The target is a DUF4440 domain-containing protein from Fulvivirga.

Target sequence: MKFIFLTLFAFSAAAYAQDVPEEEIKRQNRLMEEAFNRGDLRAVAEFYLDNAYLLSPAGKVVTERENIDAYWTGIQNPVKWELEVIEVSQSEKAVYENEYWKALKNKPPDWRAAGIDIGTNSNLVYQLGNSRLTVRANDTEHTSEVDFILVWKYTEDGYKILIDTYTWQ

Starting binder sequence: GVQELVKQSKALVAKSNDALAKKSGTPKEYGSAWLEAHELHDQLRKSGDETPEVMETIAGLEMLIFDLLRA

Predicted structure:
Amino acid sequence: MKFIFLTLFAFSAAAYAQDVPEEEIKRQNRLMEEAFNRGDLRAVAEFYLDNAYLLSPAGKVVTERENIDAYWTGIQNPVKWELEVIEVSQSEKAVYENEYWKALKNKPPDWRAAGIDIGTNSNLVYQLGNSRLTVRANDTEHTSEVDFILVWKYTEDGYKILIDTYTWQ
Amino acid sequence: GVQELVKQSKALVAKSNDALAKKSGTPKEYGSAWLEAHELHDQLRKSGDETPEVMETIAGLEMLIFDLLRA
């Protein structure tokens, strides 16, 4: 009995340490989808830190609470958002070594090239993902597909987005 | 070809930016421009052309898509 318990504890501890951020990031992605799908774009914006950075492939950088709020709340006619987790890691290097990342023809902008320094402390989690975001324009649904990196920071309020960088597929 | 797509894209961007600046577009006009910008953007990206003019045109379309979504 104790040997079985010790084996399960050792296996669970190792698996738990590697999987906990991924499960929580997936939960955050589902909550973001749910907020977008009900049209609560302010709730979407609240997943971002006040000083988060959104980097578009055209080099546009959106930062500060008011601008991040306007970025989301200004979206007309939200229909559906589908977020995929491809990789979650506390190691940024693991994202860049992921085969999906290496195969991308176009890569999300590097925040360091934009002069943004976020550090590398242990409260950061890196998500590589794919996003399909659907809006309605003139009775036509259009889905934009992007590949992205989100850098999540663990805070007293849980995980919040510090970096959102994306490019179109 | 690619040069025709560039020409169409520049015309769309110029017309749409003028309408946005003057607040002269209707919601239907902005929606149509947004859909067209996406189509041109997709075709230019799929062309694989990485010349400076094409990349600049792609960037212009991306900025327009951003602005029209919130118009």

Every structure and binding outcome described here is a computational prediction, not a measurement.

## Round 1: H38→W and H41→D

H38→W with H41→D renders the binder far less potent in predicted binding. In the parent (the best design so far), these helix 2 histidines rest against target H142 and W168, respectively. The variant cannot be placed reliably on the target. Added bulk at 38 or a negative charge beside W168 could be responsible.

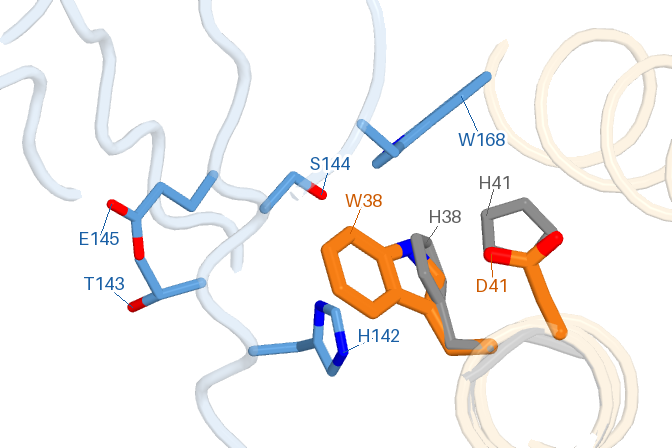
H38→W and H41→D overlaid on the parent's pose near target H142 and W168, with old side chains gray, new ones orange and target residues blue. These views use one predicted model apiece and draw its polar contacts as dashes; the text counts only contacts that most of the models share.

## Round 2: K28→N

The modelled grip of the K28→N variant loosens. Binder K28, in helix 2, makes a backbone hydrogen bond to target loop residue N138, while the variant's pose is uncertain. Asparagine retains the same backbone groups, so that contact does not explain the loss.

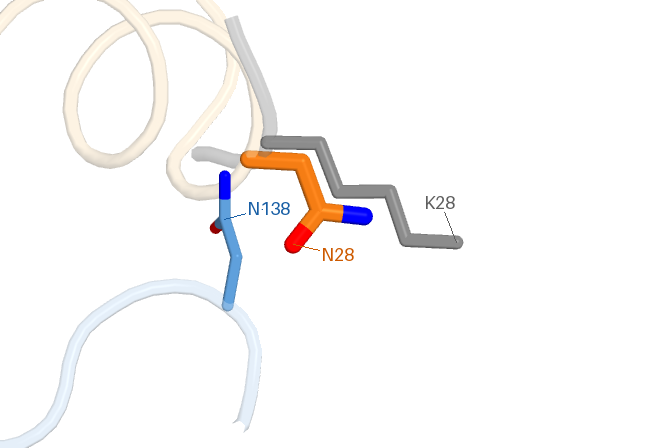
K28→N beside target N138.

## Round 3: F66→N and R70→Y

Compared with the parent, the binder carrying F66→N and R70→Y shows a large loss of predicted affinity. In helix 3 of the parent, F66 lies against target K60, V62 and Y71, while R70 contacts target Y71 and G74 and hydrogen-bonds to the Y71 backbone. No dependable pose emerges. A small polar residue plausibly suits the site of F66 poorly, though either substitution may contribute.

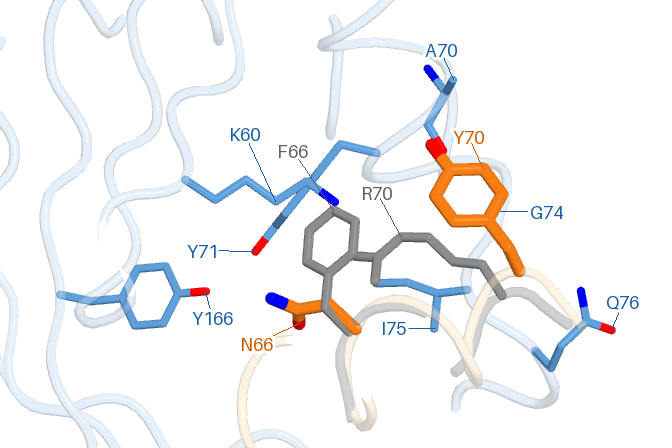
F66→N and R70→Y overlaid on the parent's pose near target K60, Y71 and G74.

## Round 4: P27→T and I65→H

The binder carrying P27→T and I65→H is predicted to underperform the parent by a wide margin. Binder P27 (helix 2) only grazes target N138, and I65 (helix 3) only grazes target W168. Such light contacts do not account for the result, and the variant's placement is unresolved.

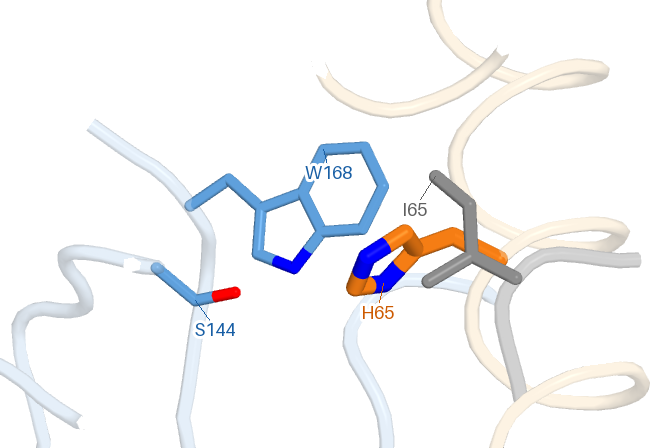
I65→H near target S144 and W168.

## Round 5: G31→K and L35→M

The computed verdict on G31→K with L35→M is a severely impaired binder. In the parent's helix 2, G31 brushes target A137 and N138, and L35 nestles against target A137, T140 and H142. The variant has no trustworthy pose. Lysine may crowd a spot where glycine lets the helix approach closely, but its effect cannot be separated from methionine's.

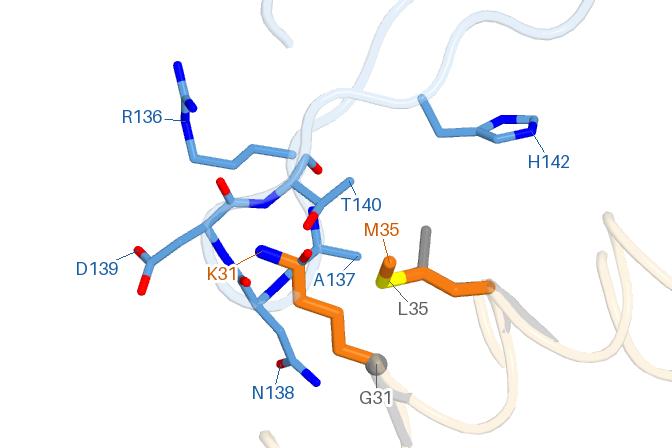
G31→K and L35→M overlaid on the parent's pose near target A137, N138, T140 and H142.

## Round 6: K28→R and L35→P

The K28→R, L35→P variant is expected to bind much less tightly than the parent. Its binding mode is undetermined, leaving the fate of the contacts with target N138, A137, T140 and H142 unknown. Arginine preserves the charge, whereas proline lacks a backbone NH and could distort helix 2.

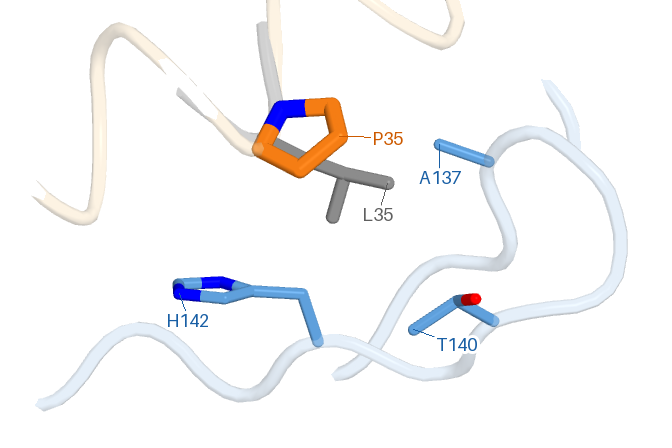
L35→P overlaid on the parent's pose near target A137, T140 and H142.

## Round 7: H41→F and F66→M

H41→F with F66→M renders the binder less potent in the prediction. Binder F41 keeps the contact with target W168. M66 retains target Y71 and reaches W168 but gives up K60 and V62, suggesting that a flexible chain fills this site less well than a ring. Binder E62 gains contacts with target P57 and A58, including a hydrogen bond to the A58 backbone, without offsetting the loss.

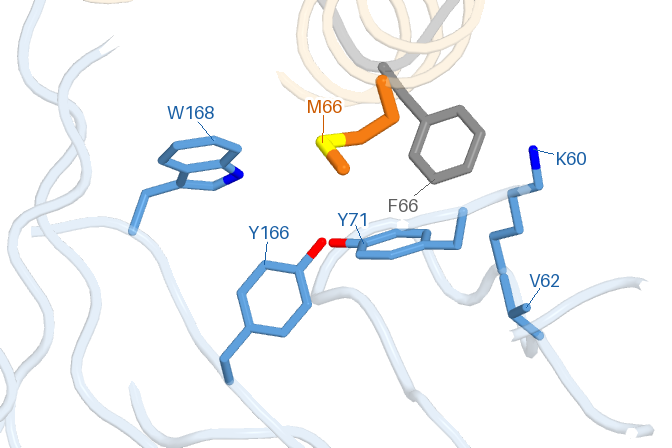
F66→M among target K60, V62, Y71 and W168.

## Round 8: P27→S and R45→K

With P27→S and R45→K, the predicted grip neither tightens nor loosens appreciably. Serine skims target N138 as proline does. At binder position 45, in helix 2, faint contacts with target W168 and Q169 become faint contacts with N106 and W168. These conservative or peripheral changes appear tolerated, and the parent is retained.

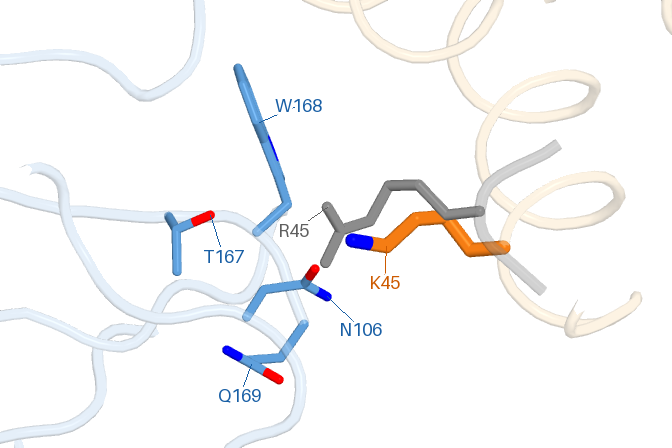
R45→K near target N106, W168 and Q169.

## Round 9: R70→N

Relative to the parent, the binder carrying R70→N shows essentially no change in computed affinity. Asparagine loses the hydrogen bond to the target Y71 backbone and only brushes target A70, Y71 and G74. Binder H38, R45 and E62 gain contacts with target W168, Q169 and P57, respectively, which may compensate. Arginine seems dispensable, but the parent stands.

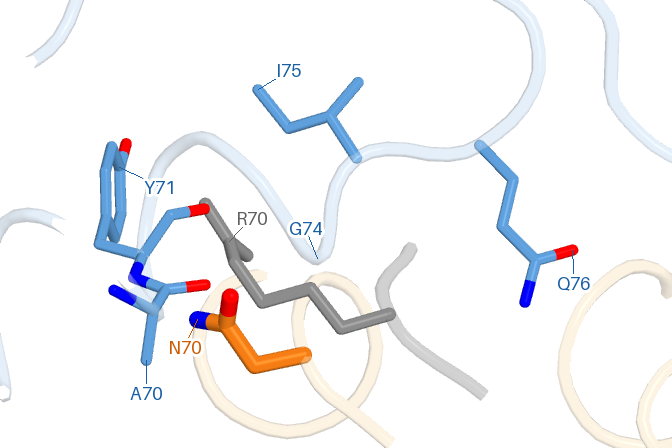
R70→N beside target A70, Y71 and G74.

## Round 10: S9→A and H38→N

The binder carrying S9→A and H38→N far outperforms the parent in modelled binding. Binder N38 keeps the contact with target H142 and adds a hydrogen bond to it, so a compact amide may fit there better than a ring. Position 9 has no persistent target contact before or after, although alanine could stabilize helix 1. Neither substitution is tested alone, and both are carried forward.

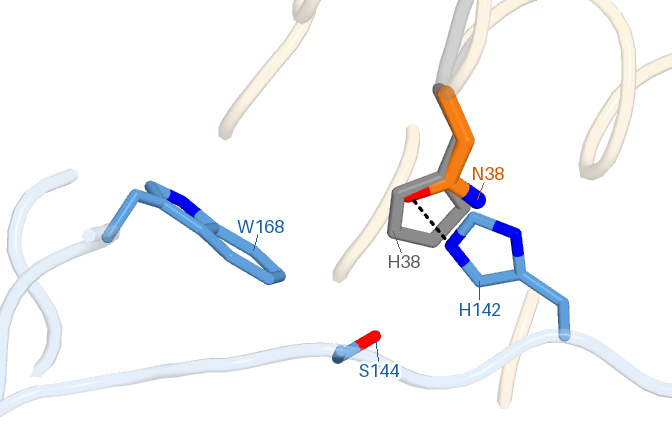
H38→N near target H142, S144 and W168.

## Round 11: W34→Y

The predicted verdict on W34→Y is a greatly improved binder, which becomes the parent. In helix 2, tyrosine contacts the same target strand residues as tryptophan: V135, A137 and H142. Binder N38 meanwhile loses its hydrogen bond to H142. The contacts do not explain the gain, though a smaller ring may seat more comfortably.

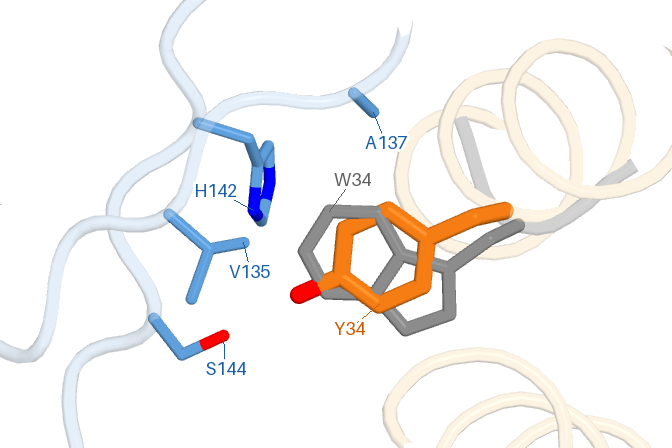
W34→Y against target V135, A137 and H142.

## Round 12: Y34→F

The Y34→F variant is expected to bind about as tightly as the parent. Phenylalanine preserves the contacts with target V135, A137 and H142, and the hydrogen bond from binder N38 to H142 returns. The six-membered ring therefore appears to matter more than the hydroxyl. Y34 stays.

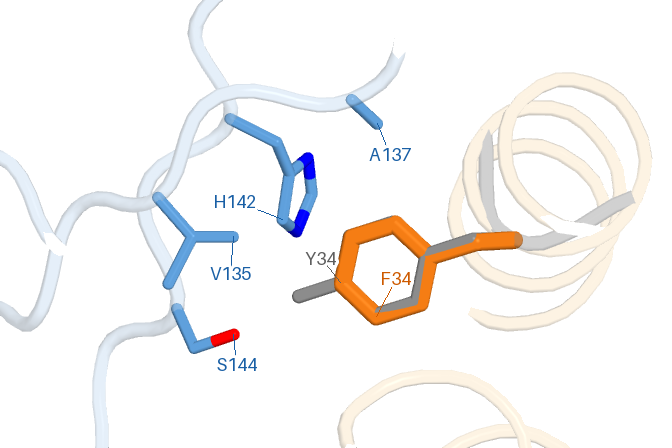
Y34→F against target V135, A137 and H142.

## Round 13: N38→L and M63→W

N38→L with M63→W lowers the binder's predicted potency. Binder L38 still meets target H142. In helix 3, M63 only skims target A58, whereas W63 lies against A58 and K60 and hydrogen-bonds to the A58 backbone. However, binder Y34 loses contact with H142, and the salt bridge from binder D67 to target K60 breaks. The larger side chains may displace more useful interactions than they add.

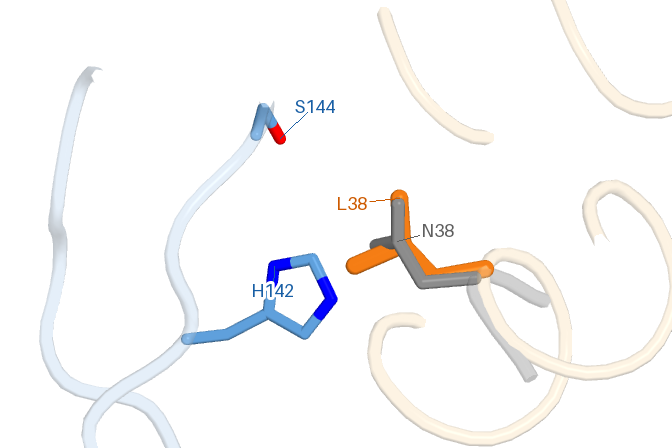
N38→L near target H142 and S144.

## Round 14: Y34→Q and E62→F

The computed grip of the Y34→Q, E62→F variant loosens sharply. In the parent, Y34 covers target V135, A137 and H142, and E62 (helix 3) rests against target W168. The variant adopts a different pose, in which neither new residue keeps a stable target contact. Polar glutamine is probably a poor replacement for the ring, but F62 may share responsibility.

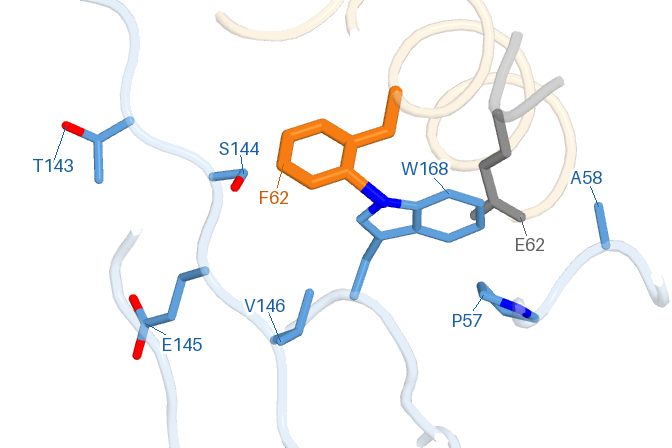
E62→F with target P57, A58, S144 and W168.

## Round 15: I65→T and L69→I

Against the parent, the binder carrying I65→T and L69→I shows a loss of predicted affinity. T65 grazes target W168 as before. I69, in helix 3, keeps leucine's contacts with target I75 and V135 and its backbone-to-backbone hydrogen bond with target Q76. The contacts thus offer no explanation, although a changed hydrophobic fit or weaker helix formation is possible.

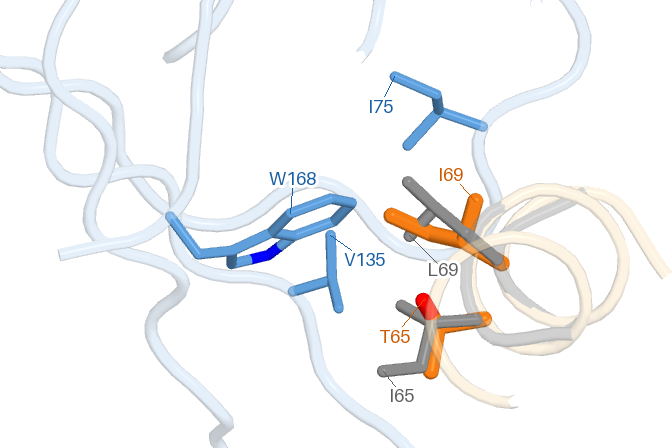
I65→T and L69→I near target I75, V135 and W168.

## Round 16: E62→F and F66→L

The binder carrying E62→F and F66→L falls far short of the parent in predicted binding. Both residues being replaced engage the target, E62 at W168 and F66 at K60, V62 and Y71, and the variant yields no reliable pose. Leucine may underfill the aromatic site, or phenylalanine may be unsuitable at 62.

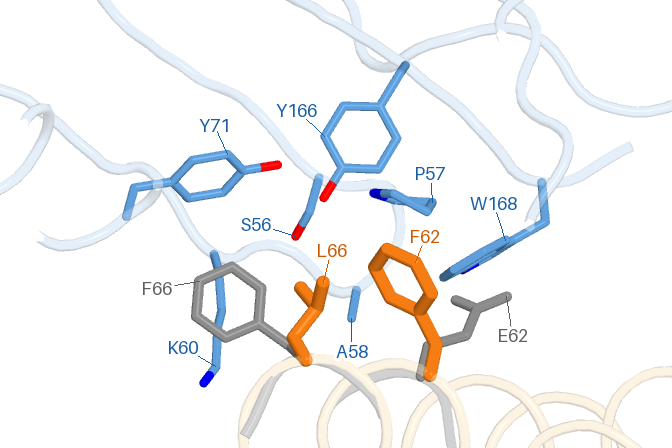
E62→F and F66→L overlaid on the parent's pose near target K60, Y71 and W168.

## Final design

The best design comes from round 11 and carries S9→A, W34→Y and H38→N. It is predicted to bind far better than the starting binder, with a confidently modelled interface.

Final sequence: GVQELVKQAKALVAKSNDALAKKSGTPKEYGSAYLEANELHDQLRKSGDETPEVMETIAGLEMLIFDLLRA

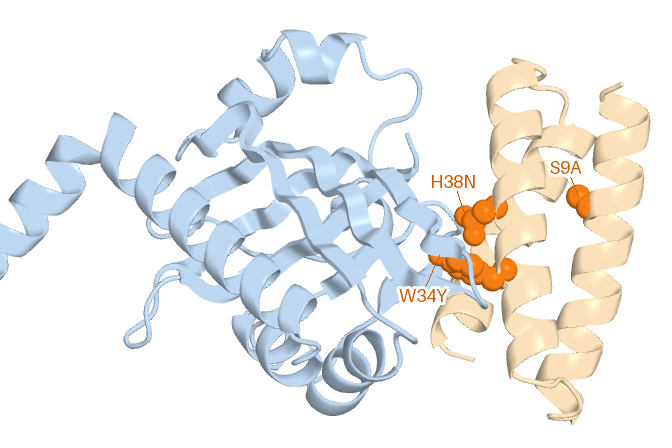
The final complex, with the target pale blue, the binder pale orange and the side chains changed by S9→A, W34→Y and H38→N as orange spheres.

## What the predictions favor

Binder helices 2 and 3 carry the interface. On helix 2, the predictions favor tyrosine or phenylalanine over tryptophan at 34, against target V135, A137 and H142. They also favor a compact polar asparagine at 38, a preference established only together with A9. The best design keeps L35 beside this patch, G31 nearby, and hydrogen bonds from K28 and S32 to target N138. Binder H41, R45 and E62 meet target W168, and R45 also hydrogen-bonds to the target Q169 backbone.

On helix 3, the favored arrangement has aromatic F66 against target K60, V62 and Y71, hydrophobic L69 against target I75 and V135, and acidic D67 paired with target K60. Asparagine is tolerated at binder position 70.

The predictions disfavor asparagine at 28. Every variant replacing L35, H41, E62, I65 or F66 also fares worse, as do those with bulky residues at 31, 38 or 63, although all of these involve paired substitutions. Additional contacts alone do not ensure better predicted binding, particularly when existing ones are lost.